Designing a minibinder against a DUF3786 domain

How can a small protein grip a surface that mixes greasy side chains, exposed backbone and charges of both signs? It must cover the nonpolar patches while offering partners to the polar groups it shields from water. This is the problem posed by a DUF3786 domain-containing protein from Actinomycetota, whose sequence here may be a single domain. Structures and outcomes alike are computed, so every verdict reflects a predicted interface rather than an experiment.

Target sequence: MTESHSENLRQALEKARREISLLDPTWMASRSGTVYDFSETAFEVPFFDEFLKVSYPAGLVERVDRRGVTDTEALICLHYLIQADGTPVRHEWVAYRDLPGARYHEPAFVAEVERPLSLGLAGRLQALREWSDRHARTLEIAGDIALAWEAFPHIPLLIIFNEQDEEFPASARVLFDISAPNYLPTEDLSILAEIAAARLLAGLQLLSDGTVD

Starting binder: MDLSEDDYFNKRIIELLEDNLYRLERQYERELEKFENGADNKEKVEELYERVISVADKLERAIEIYQ

Backbone model:
Amino acid sequence: MTESHSENLRQALEKARREISLLDPTWMASRSGTVYDFSETAFEVPFFDEFLKVSYPAGLVERVDRRGVTDTEALICLHYLIQADGTPVRHEWVAYRDLPGARYHEPAFVAEVERPLSLGLAGRLQALREWSDRHARTLEIAGDIALAWEAFPHIPLLIIFNEQDEEFPASARVLFDISAPNYLPTEDLSILAEIAAARLLAGLQLLSDGTVD
Amino acid sequence: MDLSEDDYFNKRIIELLEDNLYRLERQYERELEKFENGADNKEKVEELYERVISVADKLERAIEIYQ
Repeated sequence: MTESHSENLRQALEKARREISLLDPTWMASRSGTVYDFSETAFEVPFFDEFLKVSYPAGLVERVDRRGVTDTEALICLHYLIQADGTPVRHEWVAYRDLPGARYHEPAFVAEVERPLSLGLAGRLQALREWSDRHARTLEIAGDIALAWEAFPHIPLLIIFNEQDEEFPASARVLFDISAPNYLPTEDLSILAEIAAARLLAGLQLLSDGTVD
Repeated sequence: MDLSEDDYFNKRIIELLEDNLYRLERQYERELEKFENGADNKEKVEELYERVISVADKLERAIEIYQ
């Protein structure tokens, strides 16, 4: 099954690369909020705290300053460029279950995204504040902390966290802007949130280890 | 990009504010009981009181805006 899954992902990547080659790169850049560099024939795509470089027409996705890009990250980046339609971010936050076709998949979203965040952030509210000050935008809207973190220019994620205490376990929620389906299908949005959770928890680990100090 | 806090208030945020307020009220009540029983936690109790008031005000404002 691992080989079959890898083959499906490879085929999806090849399909997405063909679709990229058929679309106008300035049109894609305009609708996605990214930059197309004519001299390098590549997009510069903001992706969390880094940039991805996407060649045109080949559709090869690379990190500018880091080690390799996973096939999953590459596919989501290509899908973002292809599907982007220029719809403005609305700042109307919805739960995963509110997304098209998500109803039966919410338990998996909770198990794969929100529960790992809840467990990994427990007892670490102050560290999360410090992390948010460097990497995200802290908002004063709900929870013990709320932060908006741009996965892509038009796909902000909202993370709302309540710290554990004597009575309640820690609780993390991840919300999407109502415009998110204009940029990625629902399955891709859940994978994007998984990536966000993993990156956030890894970033906090580095903070508490003091390895960058 | 003139985004105020009010631009973020909707049904899901109201639900999260309600949960946040409930947790804080319970926490405040527990810390107040400890303080009344002699614990050295006055600053914590005062901080929680202010947070409860702040979240309650946000919740009222969010409900008014959402309607």

The binder has 67 residues. Its opening loop lies against target His91, Trp93 and Ile141. Its first helix crosses the target's strands to reach the loop from Asp165 to Pro169, and its second meets target Glu140 and Asp144. Each round alters the reference, meaning the best design so far.

Round 1. Problem: What do N10S in the opening loop and R12E in the first helix do? Solution: The pair is predicted to be advantageous and enters the reference. Binder Arg12 paired with target Asp98 but sat near positive Arg97. Glu12 accepts a like charge at target Asp98 in exchange for salt bridges to Arg97 and Arg173 and packing against Ala95 and Leu175. Binder Ser10 preserves the hydrogen bond to the backbone of target Trp93. The charge reversal is a plausible cause, though it is not tested alone.

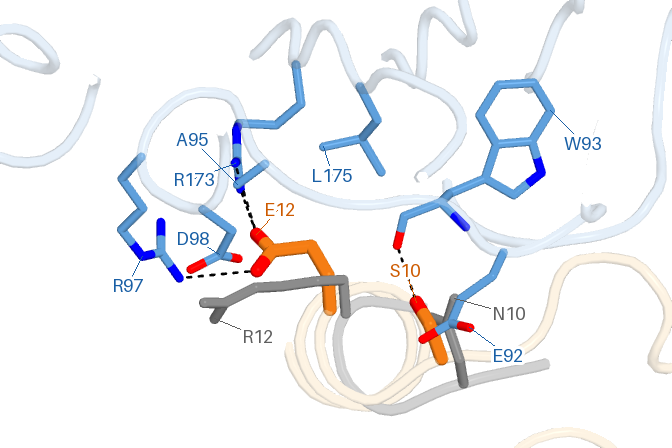
R12E and N10S near target Trp93, Arg97, Asp98 and Arg173, with old side chains gray, new ones orange and target residues blue. The close-ups each come from a single predicted structure, whose polar contacts are dashed; the text counts only contacts that most of the models share.

Round 2. Problem: How do Y8S in the loop and D19E and K34R in the first helix fare? Solution: This is a better predicted binder, and all three substitutions are kept. Binder Tyr8 lay against target Trp93, Leu139 and Ile141 and hydrogen-bonded to Arg137, whereas the small serine bonds to the backbone of target His91. The loop seems to resettle, as binder Glu5 pairs with target Arg137 and binder Asp6 bonds to the backbone of target Glu140. Binder Glu19 remains peripheral, and Arg34 retains the salt bridge to target Glu166.

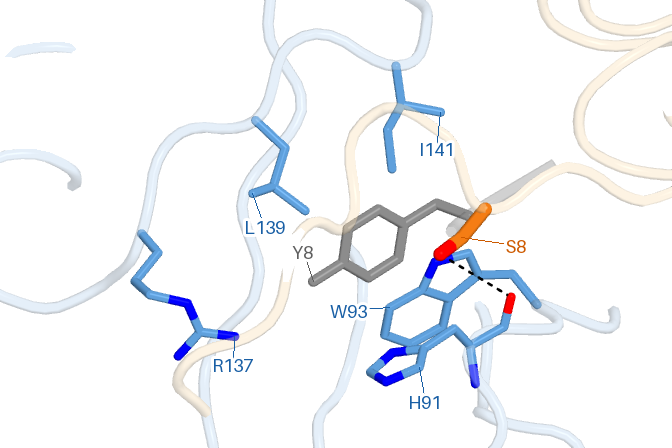
Y8S among target His91, Trp93, Arg137, Leu139 and Ile141.

Round 3. Problem: What follows from E12D, R30Y and R34H, all in the first helix? Solution: The variant is predicted to bind far worse. The shorter binder Asp12 still pairs with target Arg97 but loses Arg173 and Leu175. Binder Tyr30 merely rests on target Glu166, where arginine bridged Asp165, Glu166 and Glu167, and binder His34 finds no lasting partner. Removing two positive charges from this acidic loop probably explains much of the loss.

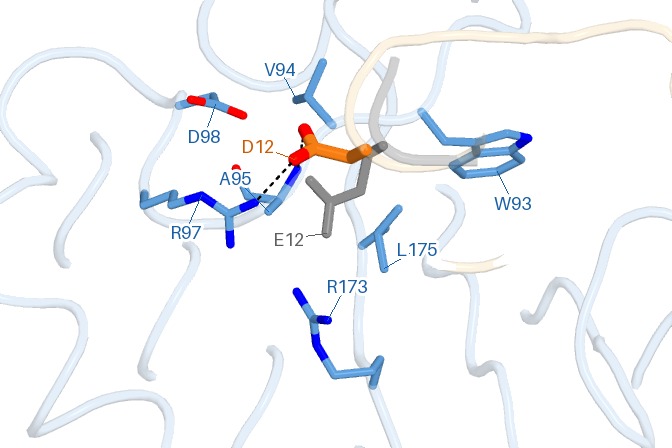
E12D beside target Val94, Ala95, Arg97 and Arg173.

Round 4. Problem: What about F9W in the loop, with E19K and R26Y in the first helix? Solution: A much weaker binder is expected, and it cannot be placed reliably on the target. In the reference, binder Phe9 and Glu19 make only glancing contacts, while Arg26 pairs with target Glu167 and lies against Phe168. Tyrosine cannot supply that salt bridge, but the added bulk at position 9 or the reversed charge at 19 could also matter.

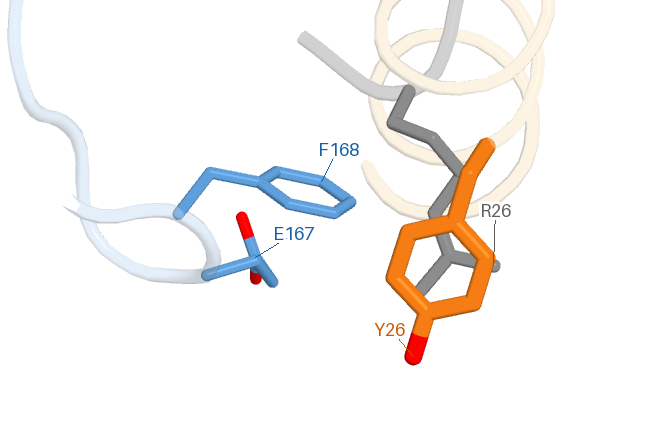
R26Y with target Glu167 and Phe168.

Round 5. Problem: How does the first helix take L24M and R30N? Solution: The result is inferior by the score. Binder Met24, like leucine before it, only grazes target Asp144. Binder Asn30 is short and neutral, and it trades arginine's salt bridges with the acidic loop for a faint touch on target Glu167. That makes position 30 the likelier culprit.

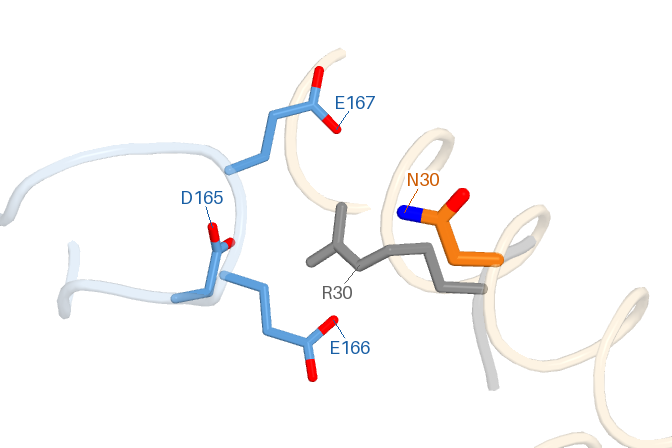
R30N facing target Asp165, Glu166 and Glu167.

Round 6. Problem: What happens with D6T in the loop and E12A in the first helix? Solution: The pair is predicted to be tolerated, and the reference stays. Binder Thr6 drops the bond to target Glu140, and binder Ala12 gives up the salt bridges to target Arg97 and Arg173, touching Val94 instead. Meanwhile binder Leu16 settles against target Ile160 and Arg173, and binder Glu19 bonds to target Ser171. These gains may compensate, so glutamate at position 12 appears dispensable here.

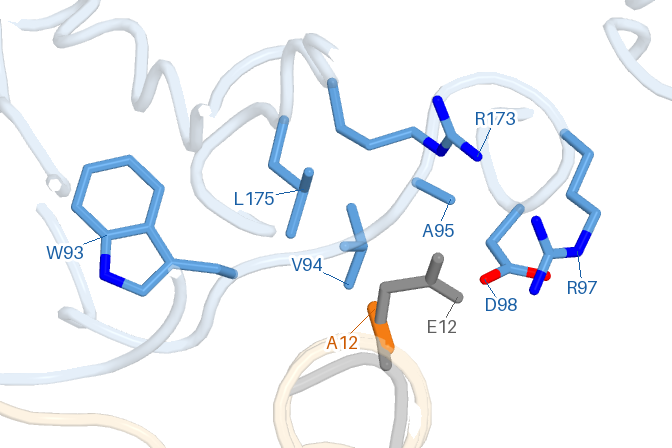
E12A near target Val94, Arg97 and Arg173.

Round 7. Problem: Where do M1F at the chain's start and L16V in the first helix lead? Solution: They give a poorer predicted binder. Binder Phe1 brushes target Val89, and binder Val16 sits against target Ala142, Ile160 and Arg173, which leucine only skimmed. Binder Glu15 and Glu19 gain salt bridges to target Arg173, but the binder's opening loop loses links to target Arg137, Leu139 and Glu140. These mixed changes do not settle the cause, though valine's low helix preference may contribute.

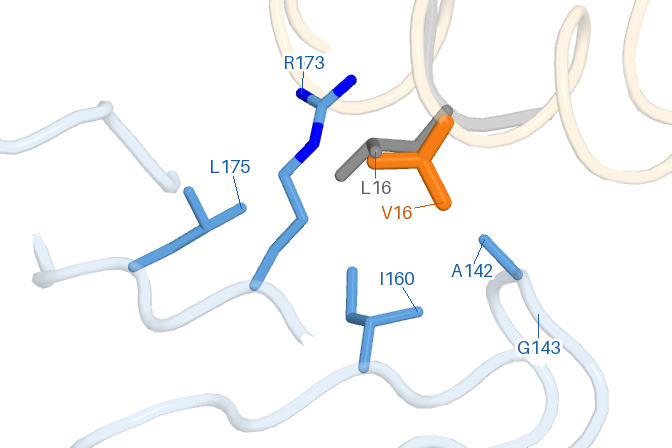
L16V with target Ala142, Ile160, Arg173 and Leu175.

Round 8. Problem: What is the effect of L17I and Q27K in the first helix? Solution: The design is superior by the score and becomes the reference. Binder Ile17 covers target Ala142 as leucine did, while binder Lys27 loses glutamine's hydrogen bond to target Asp165. Bonds from binder Asp6 and Asn20 to the target backbone also disappear. The contacts do not explain the gain, although extra positive charge near the acidic loop could help at a distance.

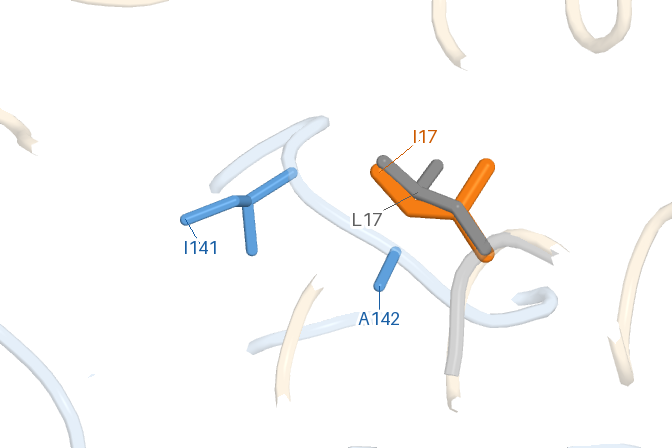
L17I beside target Ile141 and Ala142.

Round 9. Problem: How do D6N in the loop and R23T and R26D in the first helix compare? Solution: They are predicted to be severely damaging, and no dependable bound arrangement emerges. Binder Asp6 has no stable contact to lose. Binder Arg23, however, lay along target Asn162 and Phe168 and bonded to the backbone of Pro169, a reach threonine probably lacks. Binder Asp26 would also put a negative charge where arginine paired with target Glu167.

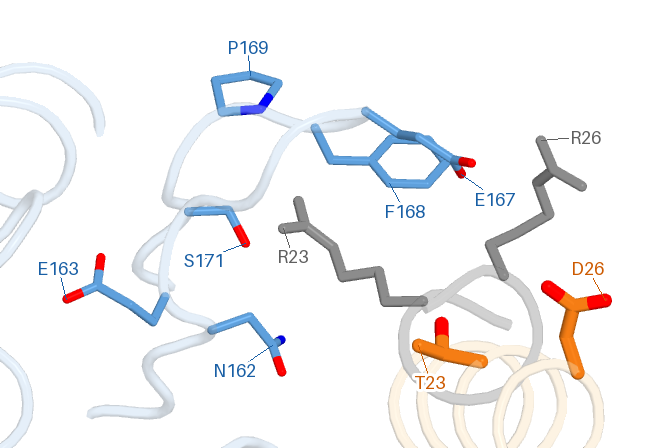
R23T and R26D with target Asn162, Glu167, Phe168 and Pro169.

Round 10. Problem: What comes of L16D, R23H and R30H along the first helix? Solution: Predicted binding is far worse, and the binder's placement is uncertain. Aspartate replaces a leucine that rested on target Arg173 and Leu175. Histidine, shorter than arginine and mostly neutral, is unlikely to reproduce the bond to target Pro169 or the bridges to the acidic loop. The three effects cannot be separated.

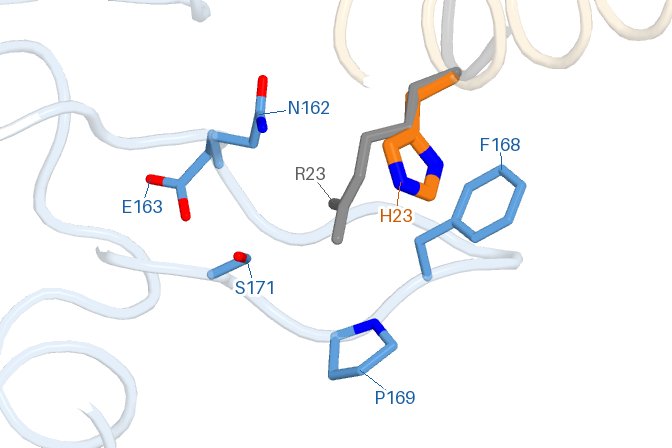
R23H, with the variant laid onto the earlier design's pose, near target Asn162, Phe168 and Pro169.

Round 11. Problem: What do M1K and D6N do in the opening loop? Solution: Predicted binding is essentially unchanged, and neither is adopted. Neither position holds on to the target before or after, which probably explains the indifference to charge.

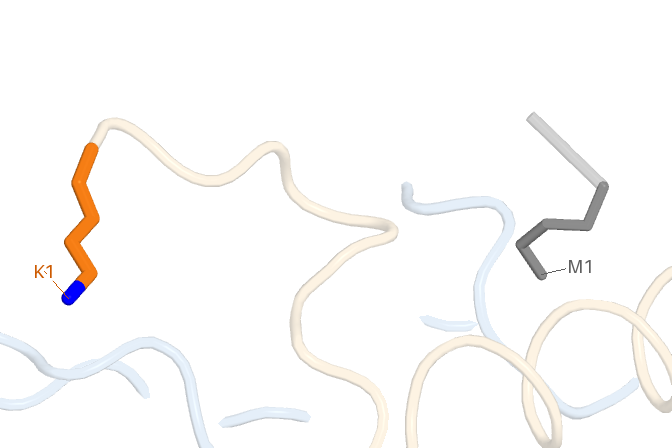
M1K, with the old binder laid onto the new pose and no target residue close enough to draw.

Round 12. Problem: How do I17W and R34H in the first helix turn out? Solution: This variant is expected to be a weaker binder. Binder Trp17 reaches target Ile141 as well as Ala142, and binder Lys58 gains a salt bridge to target Glu140. Binder His34, though, loses the bridge to target Glu166. Either that loss or the bulky indole ring could outweigh the added contacts.

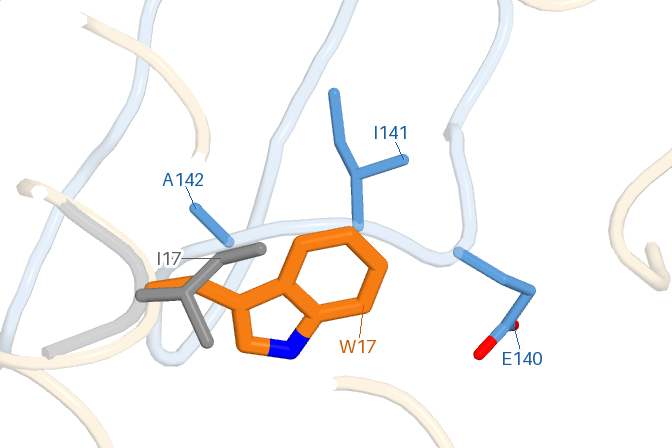
I17W against target Glu140, Ile141 and Ala142.

Round 13. Problem: What about Y22F in the first helix and R51N in the second? Solution: The two designs are about level by the score, so the reference stands. Binder Phe22 meets target Phe168 as tyrosine did, suggesting that the hydroxyl adds little. Binder Asn51 abandons the salt bridge to target Asp144 at no evident cost.

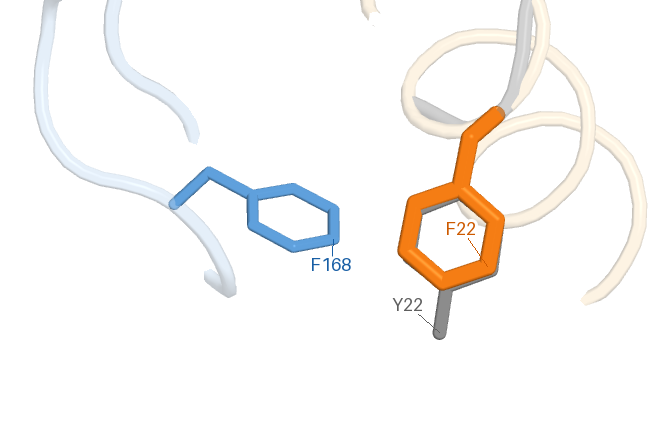
Y22F next to target Phe168.

Round 14. Problem: What results from M1N at the chain's start and L16E in the first helix? Solution: Together they are predicted to be tolerated, without displacing the reference. Binder position 1 stays free of the target. Binder Glu16 leaves target Leu175 but lies against Ile160 and Arg173, forming a salt bridge with the latter. Its methylene groups and charged tip may together make up for leucine.

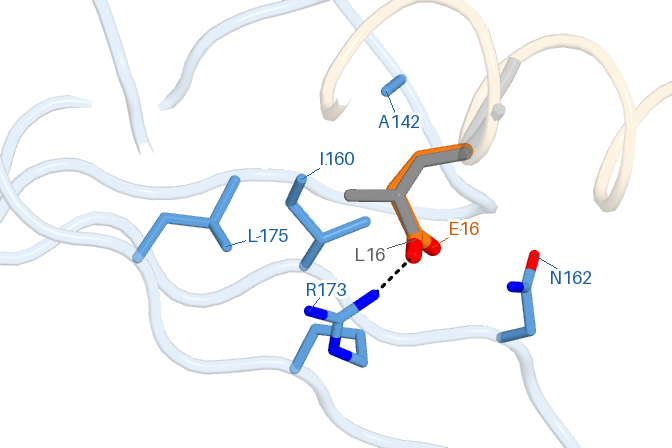
L16E among target Ile160, Arg173 and Leu175.

Round 15. Problem: How do D6Y in the loop, I17V in the first helix and K58E in the second fare? Solution: The combination is predicted to bind worse. Binder Tyr6 gains packing against target His91 and Trp93, and binder Val17 still covers target Ala142. Binder Glu58 loses lysine's hydrogen bond to the backbone of target Glu140, whose side chain may also repel it. That change, or the smaller residue at 17, could account for the decline.

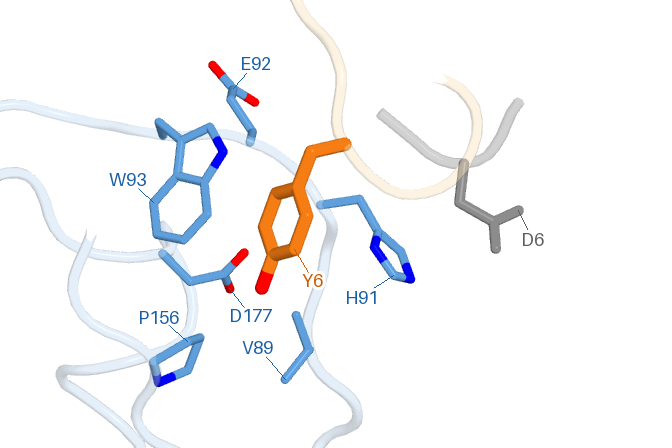
D6Y, with the old binder laid onto the new pose, near target His91 and Trp93.

The best design is the reference from round 8, carrying Y8S, N10S, R12E, L17I, D19E, Q27K and K34R. It is predicted to bind far better than the start, and its interface is modelled with confidence.

Final binder: MDLSEDDSFSKEIIELIEENLYRLERKYERELERFENGADNKEKVEELYERVISVADKLERAIEIYQ

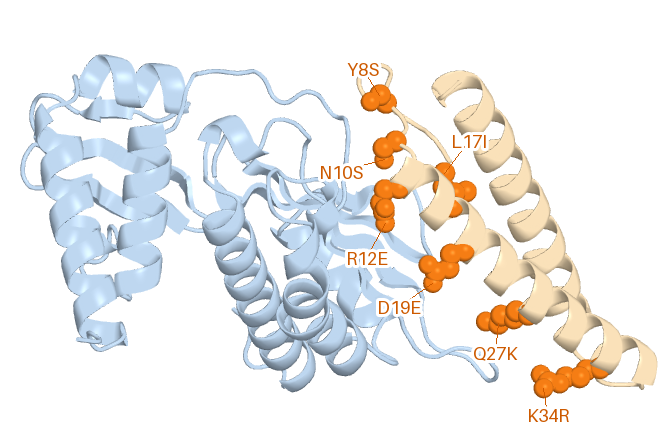
The whole final complex, with the target pale blue, the binder pale orange and side chains that differ from the start as orange spheres.

Above all, the predictions favor long, positive side chains facing the target's loop from Asp165 to Pro169. Binder Arg23 and Arg26 lie against target Phe168, and binder Arg26, Arg30 and Arg34 pair with the loop's acids. Every variant that replaces one of these arginines fares worse, though always alongside other substitutions. An aromatic ring at binder position 22, tyrosine or phenylalanine, completes this patch.

Elsewhere on the binder, the predictions favor a design with serines at 8 and 10 bonding to target backbone, Ile13 against target Trp93 and Ile141, Ile17 over target Ala142, and Asn20 bonding to target Asp144 and Asn162. Glutamate suits binder position 12, although alanine is tolerated, and position 16 accepts leucine or glutamate. Positions 1, 6 and 51 appear to contribute little. With the caution that these substitutions come in groups, the predictions advise against short, neutral or acidic replacements for the first helix's interface arginines, valine or aspartate at 16, tryptophan or valine at 17, and a negative charge at 58.